Side-Chain Recognition between a Nanobody and a DUF6894 Domain

A phenylalanine on a strand was the lone aromatic residue at the site examined here, on a DUF6894 domain-containing protein from Microvirga. Around it lay loops and a helical face that mixed small hydrophobic side chains with charged ones. All structures and outcomes in this account came from computation, and none was measured at the bench.

Target sequence: MPRFYFDVRDGAKFMPDDAGVELDSLEAAQRVAAEAAAEAAAKIGQDCLLQDDAQDVRVEVRNEHRQRVLTVTVSLEIHRVEPPPCA

Starting nanobody: EVQLQASGGGLVQAGGSLRLSCAASGSINSLYTMAWYRQSPGKERELVAKSFGGVTNYADSVKGRFTISNDAAKNTVDLQMNSLKPEDTAVYYCNAFNRFLAMLGDPDGDVWGQGTQVTVSS

Predicted structure:
Amino acid sequence: MPRFYFDVRDGAKFMPDDAGVELDSLEAAQRVAAEAAAEAAAKIGQDCLLQDDAQDVRVEVRNEHRQRVLTVTVSLEIHRVEPPPCA
Amino acid sequence: EVQLQASGGGLVQAGGSLRLSCAASGSINSLYTMAWYRQSPGKERELVAKSFGGVTNYADSVKGRFTISNDAAKNTVDLQMNSLKPEDTAVYYCNAFNRFLAMLGDPDGDVWGQGTQVTVSS
């Protein structure tokens, strides 16, 4: 059964997956990566951990040969809106 | 908040069967590895069985005798233990591990239930 490794990049912070998990297919790995990226992004927004006005959360998937096979990125952005100039 | 409650332990004669159940509450999703561990007196806690994404793994000492399964209707993770031996005597613990939350320092990333005693008499 193939093993996949799910590295997480959260701004400047990089957290490699040294152990990996066995999954039936690349499609299963894609679903895990997408859900993990969304969960991490939601946690950052919920806990107000966003350090700047923008931040990316990226899950990078490596196959059993440690080769990157897909990347999932979720972007968080804050845009402050100022009133338009008075006419 | 994730909480786990293990149940189903007891006293059984060698060759008998028991079914342990781990009830989960809170935000458990498909990113969790659900696992059973056990600890005998004077020994370190050891992995018995785990399940992630439909893939199961077992300790060599229990292969063919124990089966881990999920019950989505009951929101439980069960361990069916057959052909029990005296060396299976231990406190059994269920664990839910989400490495992505653990990497973020979230306490819901590594959750343990209270132990349930299994005693196998010869």

Residues were numbered sequentially along each chain, without an antibody numbering scheme. Each round made one swap in the incumbent, the best design up to that point.

Round 1. F52Y added a hydroxyl to the binder's Phe52, which lay in CDR2 against the target's Val21, Leu23 and Val32. On this prediction, the swap would make binding weaker. Tyr52 kept only Val21 and formed no hydrogen bond, suggesting that a polar tip sat poorly in this hydrophobic patch.

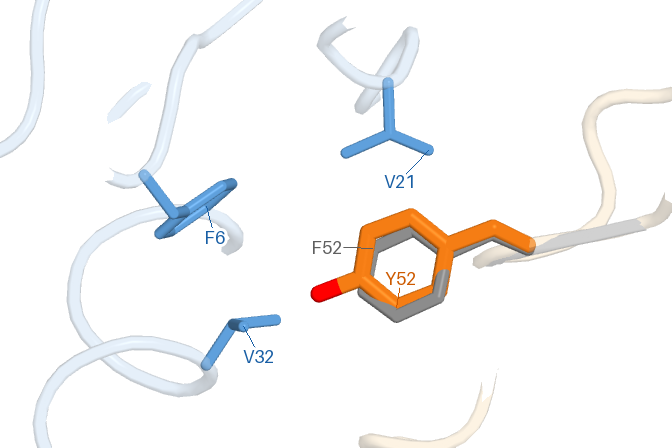
F52Y near the target's Phe6, Val21 and Val32, with the old binder laid onto the new pose, the old side chain gray, the new one orange and target residues blue. In every panel, a dashed line is a polar contact in that particular model; the discussion ignores those that don't recur across predictions.

Round 2. F52V exchanged the same ring, and its contacts with the target's Val21, Leu23 and Val32, for a short branched side chain. In terms of predicted binding, this was a long step backward from the incumbent. No reliable pose emerged; valine was probably too small to span the patch.

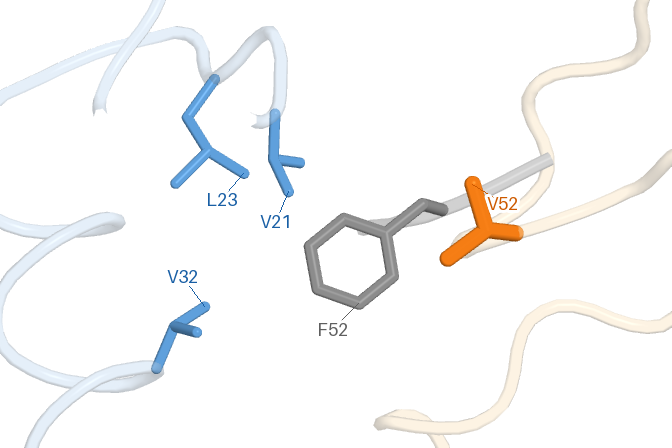
F52V with the target's Val21, Leu23 and Val32.

Round 3. L31K put a positive charge in CDR1, where the binder's Leu31 rested on Val32, Glu35, Ala36 and Glu39 of the target helix. Given this swap, the variant was expected to fall far short of the incumbent in binding. Its placement was uncertain. Although the glutamates might seem to invite lysine, leucine's compact fit between them presumably mattered more.

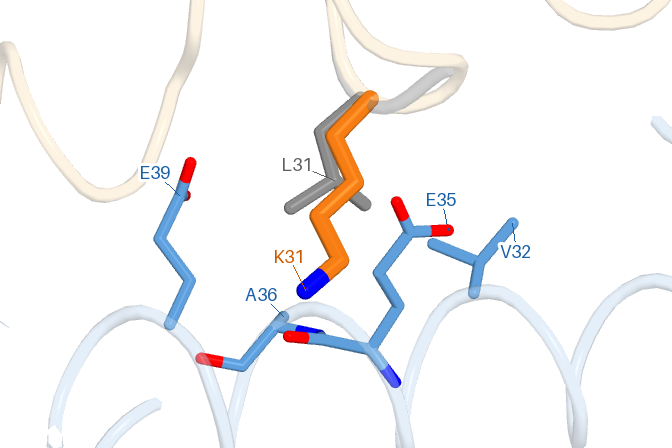
L31K, laid onto the earlier design's pose, with the target's Val32, Glu35, Ala36 and Glu39.

Round 4. F100L replaced the binder's Phe100, a CDR3 residue nestled against the target's Phe6, Val8, Val32 and Ala36. The prediction was for weaker binding. The variant could not be placed with confidence, but leucine plausibly filled less of this pocket between strand and helix.

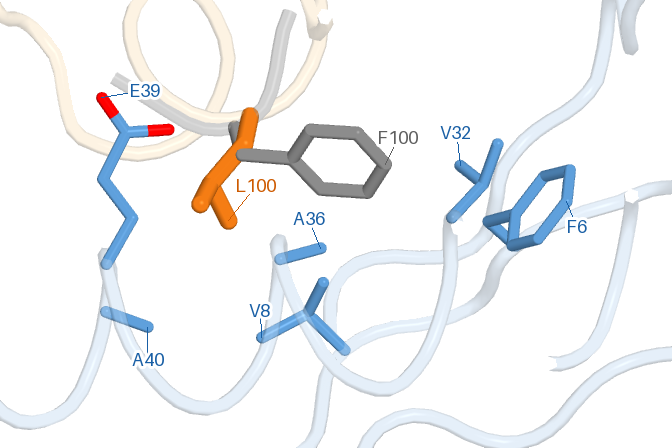
F100L with the target's Phe6, Val8, Val32 and Ala36.

Round 5. L101F enlarged the binder's Leu101, which leaned from CDR3 onto the target's Glu39. For predicted binding, this was neither a gain nor a loss. Phe101 touched both Glu39 and Lys43, and the binder's Met103 reached the target's Asp17, but the binder's Asn98 lost its hydrogen bond to Glu39. These changes may have cancelled, and Leu101 stayed.

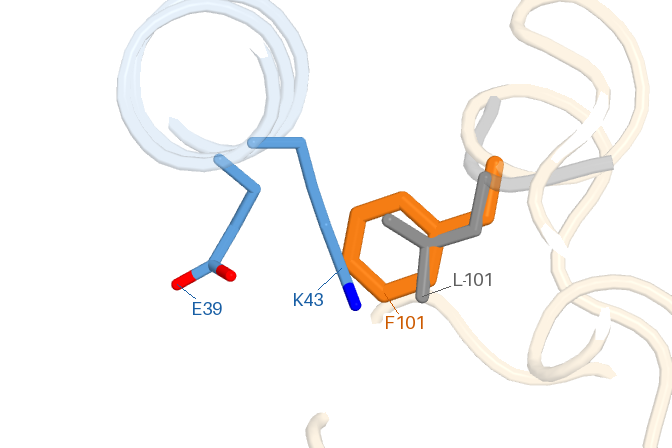
L101F with the target's Glu39 and Lys43.

Round 6. R99M removed the charge of the binder's Arg99 in CDR3, which lay against the target's Asp17, formed a salt bridge with it and hydrogen-bonded to the backbone of Phe6 and Pro16. The variant was expected to surpass the incumbent in binding, and it took its place. Met99 kept only the packing against Asp17. Elsewhere, the binder's Asn57 gained a hydrogen bond to the target's Glu22, while its Met103 and Leu104 reached Asp17 and Met15, respectively. Arginine's polar bonds may not have repaid the cost of shedding water, and methionine perhaps let the loop settle closer.

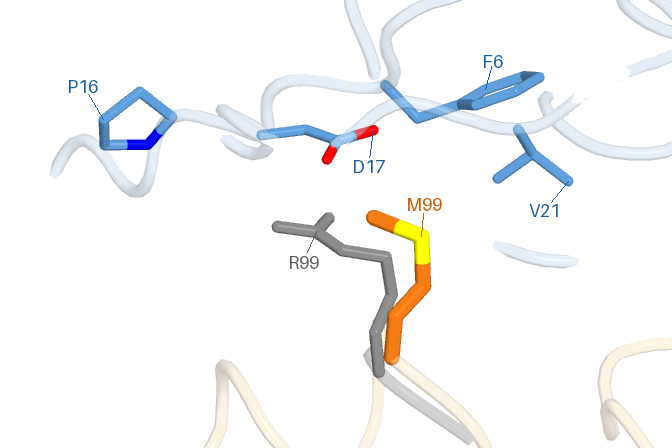
R99M with the target's Phe6, Pro16 and Asp17.

Round 7. F52L tried leucine in place of the CDR2 ring that covered the target's Val21, Leu23 and Val32. On this prediction, binding would be much weaker. No dependable pose was found. Taken with the valine and tyrosine results, this suggested that the patch preferred a broad, flat and wholly nonpolar partner.

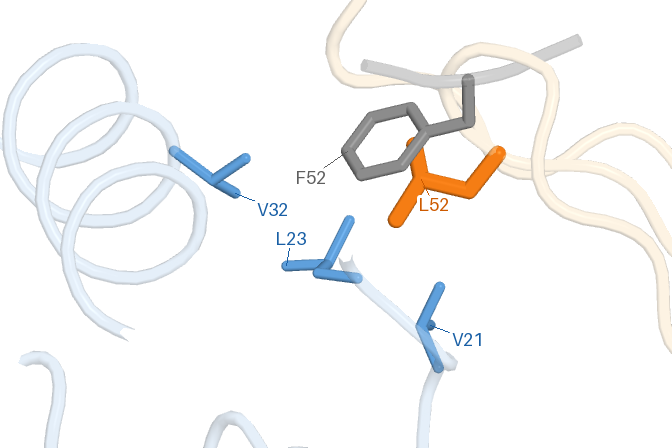
F52L with the target's Val21, Leu23 and Val32.

Round 8. N29S shortened the binder's Asn29, a CDR1 residue hydrogen-bonded to the target's Glu39. In modelled binding, the swap was a step down from the incumbent. Ser29 preserved that bond, although the binder's distant Leu104 lost touch with the target's Met15. The contacts offered no clear explanation.

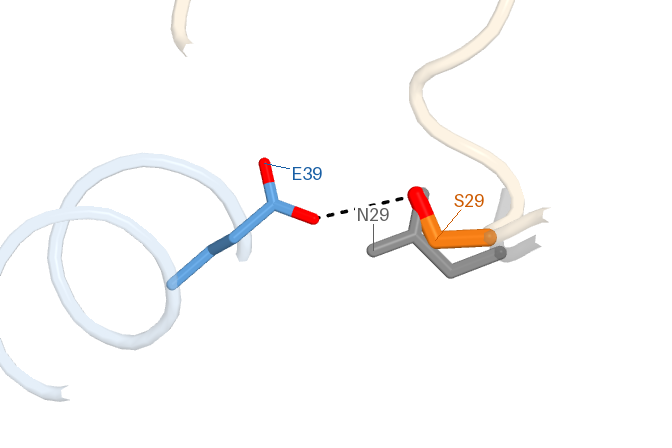
N29S with the target's Glu39.

Round 9. M103Y placed a phenol ring in CDR3, where the binder's Met103 met the target's Val8, Met15 and Asp17. With this swap, the variant was expected to trail the incumbent in binding. Tyr103 kept Met15 and hydrogen-bonded to the backbone of Pro16, but gave up Val8 and Asp17. The binder's Met99 gained the target's Phe6, while its Leu104 lost Met15. A flexible chain probably followed this surface better than a rigid ring.

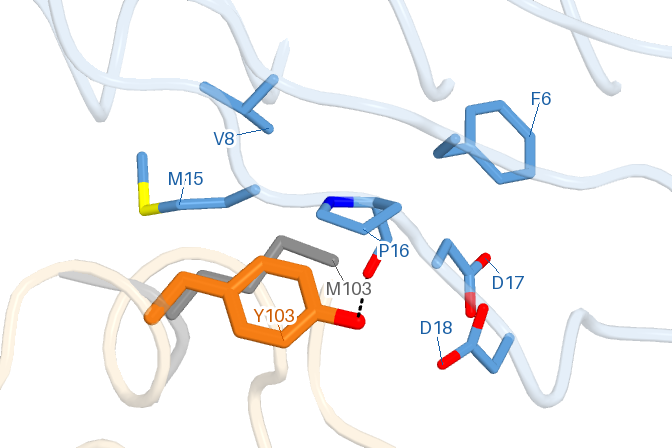
M103Y with the target's Val8, Met15, Pro16 and Asp17.

Round 10. L31M substituted an unbranched chain for the CDR1 leucine seated on the target's Val32, Glu35, Ala36 and Glu39. The computation pointed to far weaker binding. The pose was unresolved. Since methionine is uncharged, the earlier loss with lysine probably involved shape as well as charge.

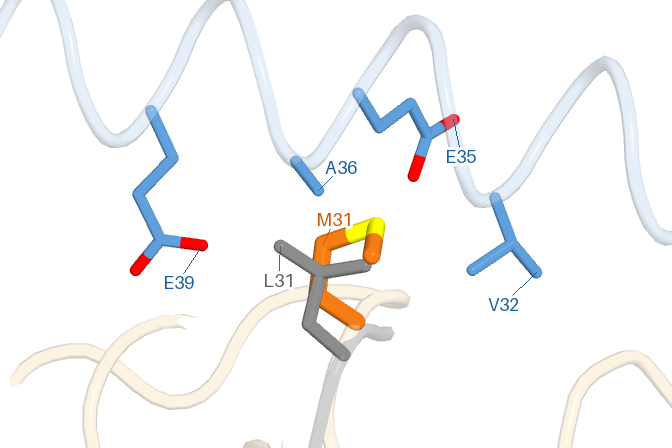
L31M with the target's Val32, Glu35, Ala36 and Glu39.

Round 11. F100T set a small polar residue where the binder's Phe100 touched the target's Phe6, Val8, Val32 and Ala36. In terms of predicted binding, it was a major retreat from the incumbent. Thr100 touched only Ala40. The binder's Met99 moved from the target's Asp17 to Phe6, its Leu31 lost Val32, and its Lys50 came near the target's like-charged Arg3. Emptying the pocket apparently unsettled the wider interface.

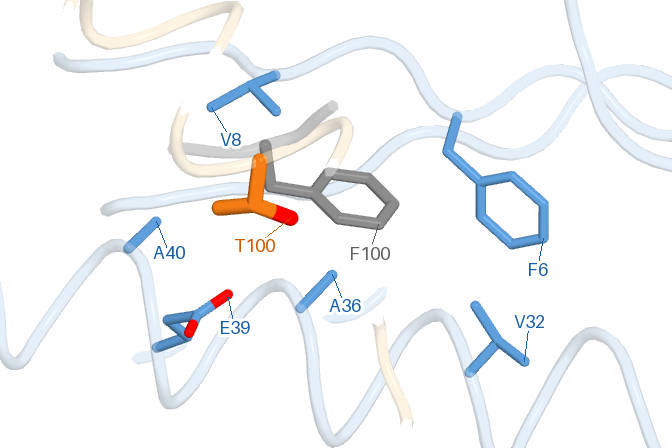
F100T with the target's Phe6, Val8, Val32, Ala36 and Ala40.

Round 12. F100L was tried again, now alongside Met99, removing the ring that contacted the target's Phe6, Val8, Val32 and Ala36. This variant was expected to fall well below the incumbent in binding. Again there was no trustworthy pose, and the neighboring methionine did not appear to compensate for the missing ring.

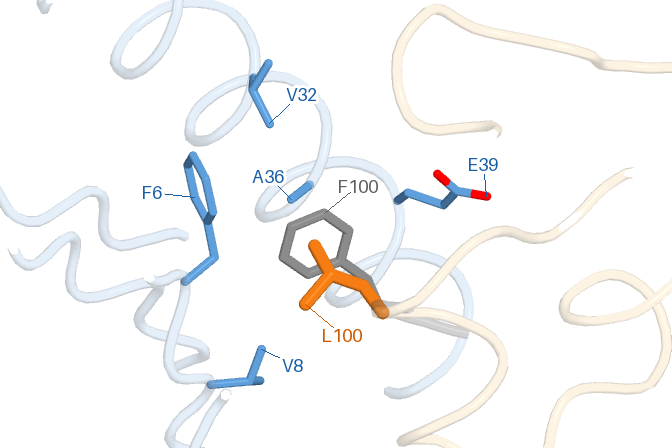
F100L with the target's Phe6, Val8, Val32 and Ala36.

Round 13. L31F brought a ring to the binder position that lay on the target's Val32, Glu35, Ala36 and Glu39. On this prediction, the swap would greatly weaken binding. The complex could not be modelled with confidence. With lysine, methionine and phenylalanine all disfavored, this stretch of helix seemed to select leucine's particular size and branching.

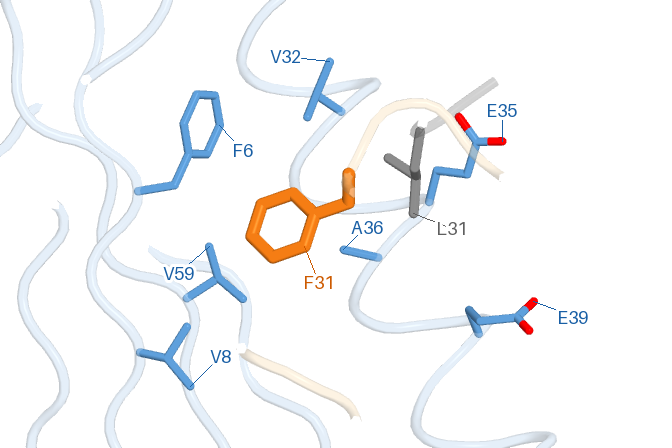
L31F with the target's Val32, Glu35, Ala36 and Glu39.

Round 14. G53Y added a large side chain in CDR2, where the binder's Gly53 had no lasting contact with the target. In terms of predicted binding, it was an improvement, and the variant became the incumbent. Tyr53 lay against the target's Leu23, Arg31 and Val32 and hydrogen-bonded to Glu35. The ring probably extended the hydrophobic cover begun by the binder's Phe52, while its hydroxyl, unlike that of Tyr52, had a partner available.

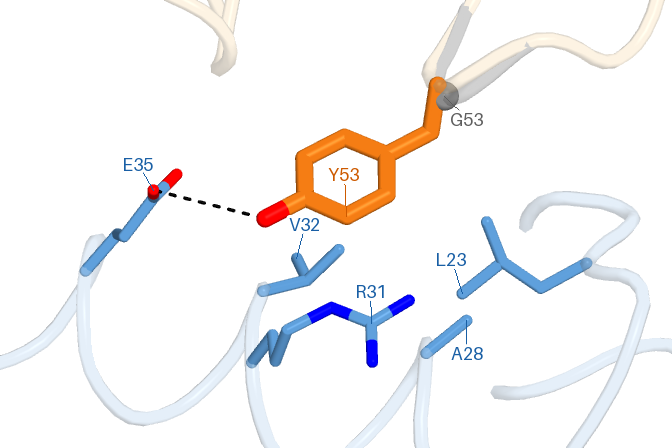
G53Y with the target's Leu23, Arg31, Val32 and Glu35.

Round 15. F100L was made with both Met99 and Tyr53 present, once more replacing the ring held by the target's Phe6, Val8, Val32 and Ala36. The variant was expected to lag far behind the incumbent in binding. This time a pose emerged, with Leu100 on the helix at Ala36, Glu39 and Ala40, away from the strand. The binder's Met99 picked up the target's Phe6, but its Leu31 lost Val32 and its Leu104 lost Ala40. Leucine seemed unable to bridge strand and helix.

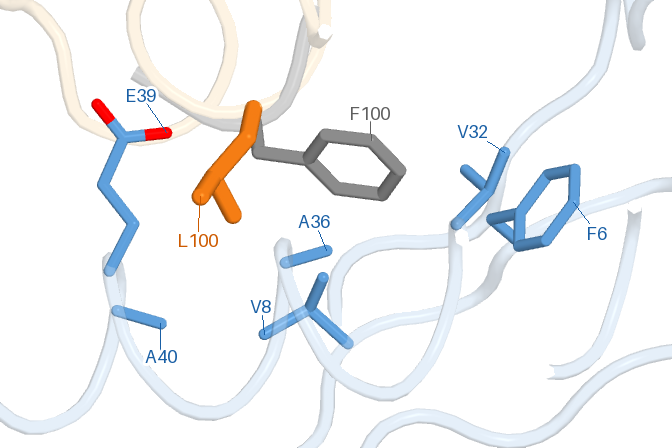
F100L with the target's Phe6, Val8, Ala36, Glu39 and Ala40.

Round 16. F100Y added a hydroxyl to the binder's ring among the target's Phe6, Val8, Val32 and Ala36. Binding was predicted to be far weaker. No credible pose resulted. The nonpolar pocket likely offered the hydroxyl neither room nor a partner, so aromatic character alone was not enough.

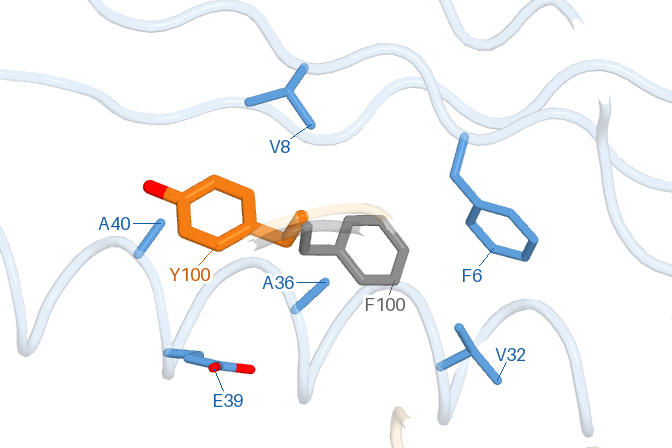
F100Y with the target's Phe6, Val8, Val32 and Ala36.

The best design overall carried R99M and G53Y. It was predicted to bind far better than the starting nanobody, and its interface was modelled with confidence.

Final nanobody: EVQLQASGGGLVQAGGSLRLSCAASGSINSLYTMAWYRQSPGKERELVAKSFYGVTNYADSVKGRFTISNDAAKNTVDLQMNSLKPEDTAVYYCNAFNMFLAMLGDPDGDVWGQGTQVTVSS

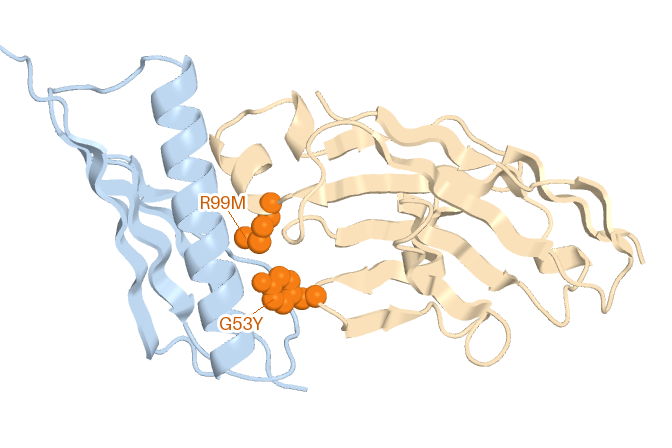
The whole final complex, with the target pale blue, the binder pale orange and the side chains changed by R99M and G53Y as orange spheres.

The predictions favored a closely fitted hydrophobic core supplied by three binder positions. These were phenylalanine at 100 for the pocket around the target's Phe6 and Val8, leucine at 31 for the helical face, and phenylalanine at 52 for Val21, Leu23 and Val32. Beside this core, they favored tyrosine at binder position 53, covering unused surface and bonding to the target's Glu35. They also preferred methionine over arginine at 99, methionine over tyrosine at 103 and asparagine over serine at 29, while 101 accepted leucine or phenylalanine. The changes to avoid, on these predictions, were shrinking either core ring, adding a hydroxyl to it, or reshaping Leu31. Nearby target acids were not in themselves a reason to supply a positive charge.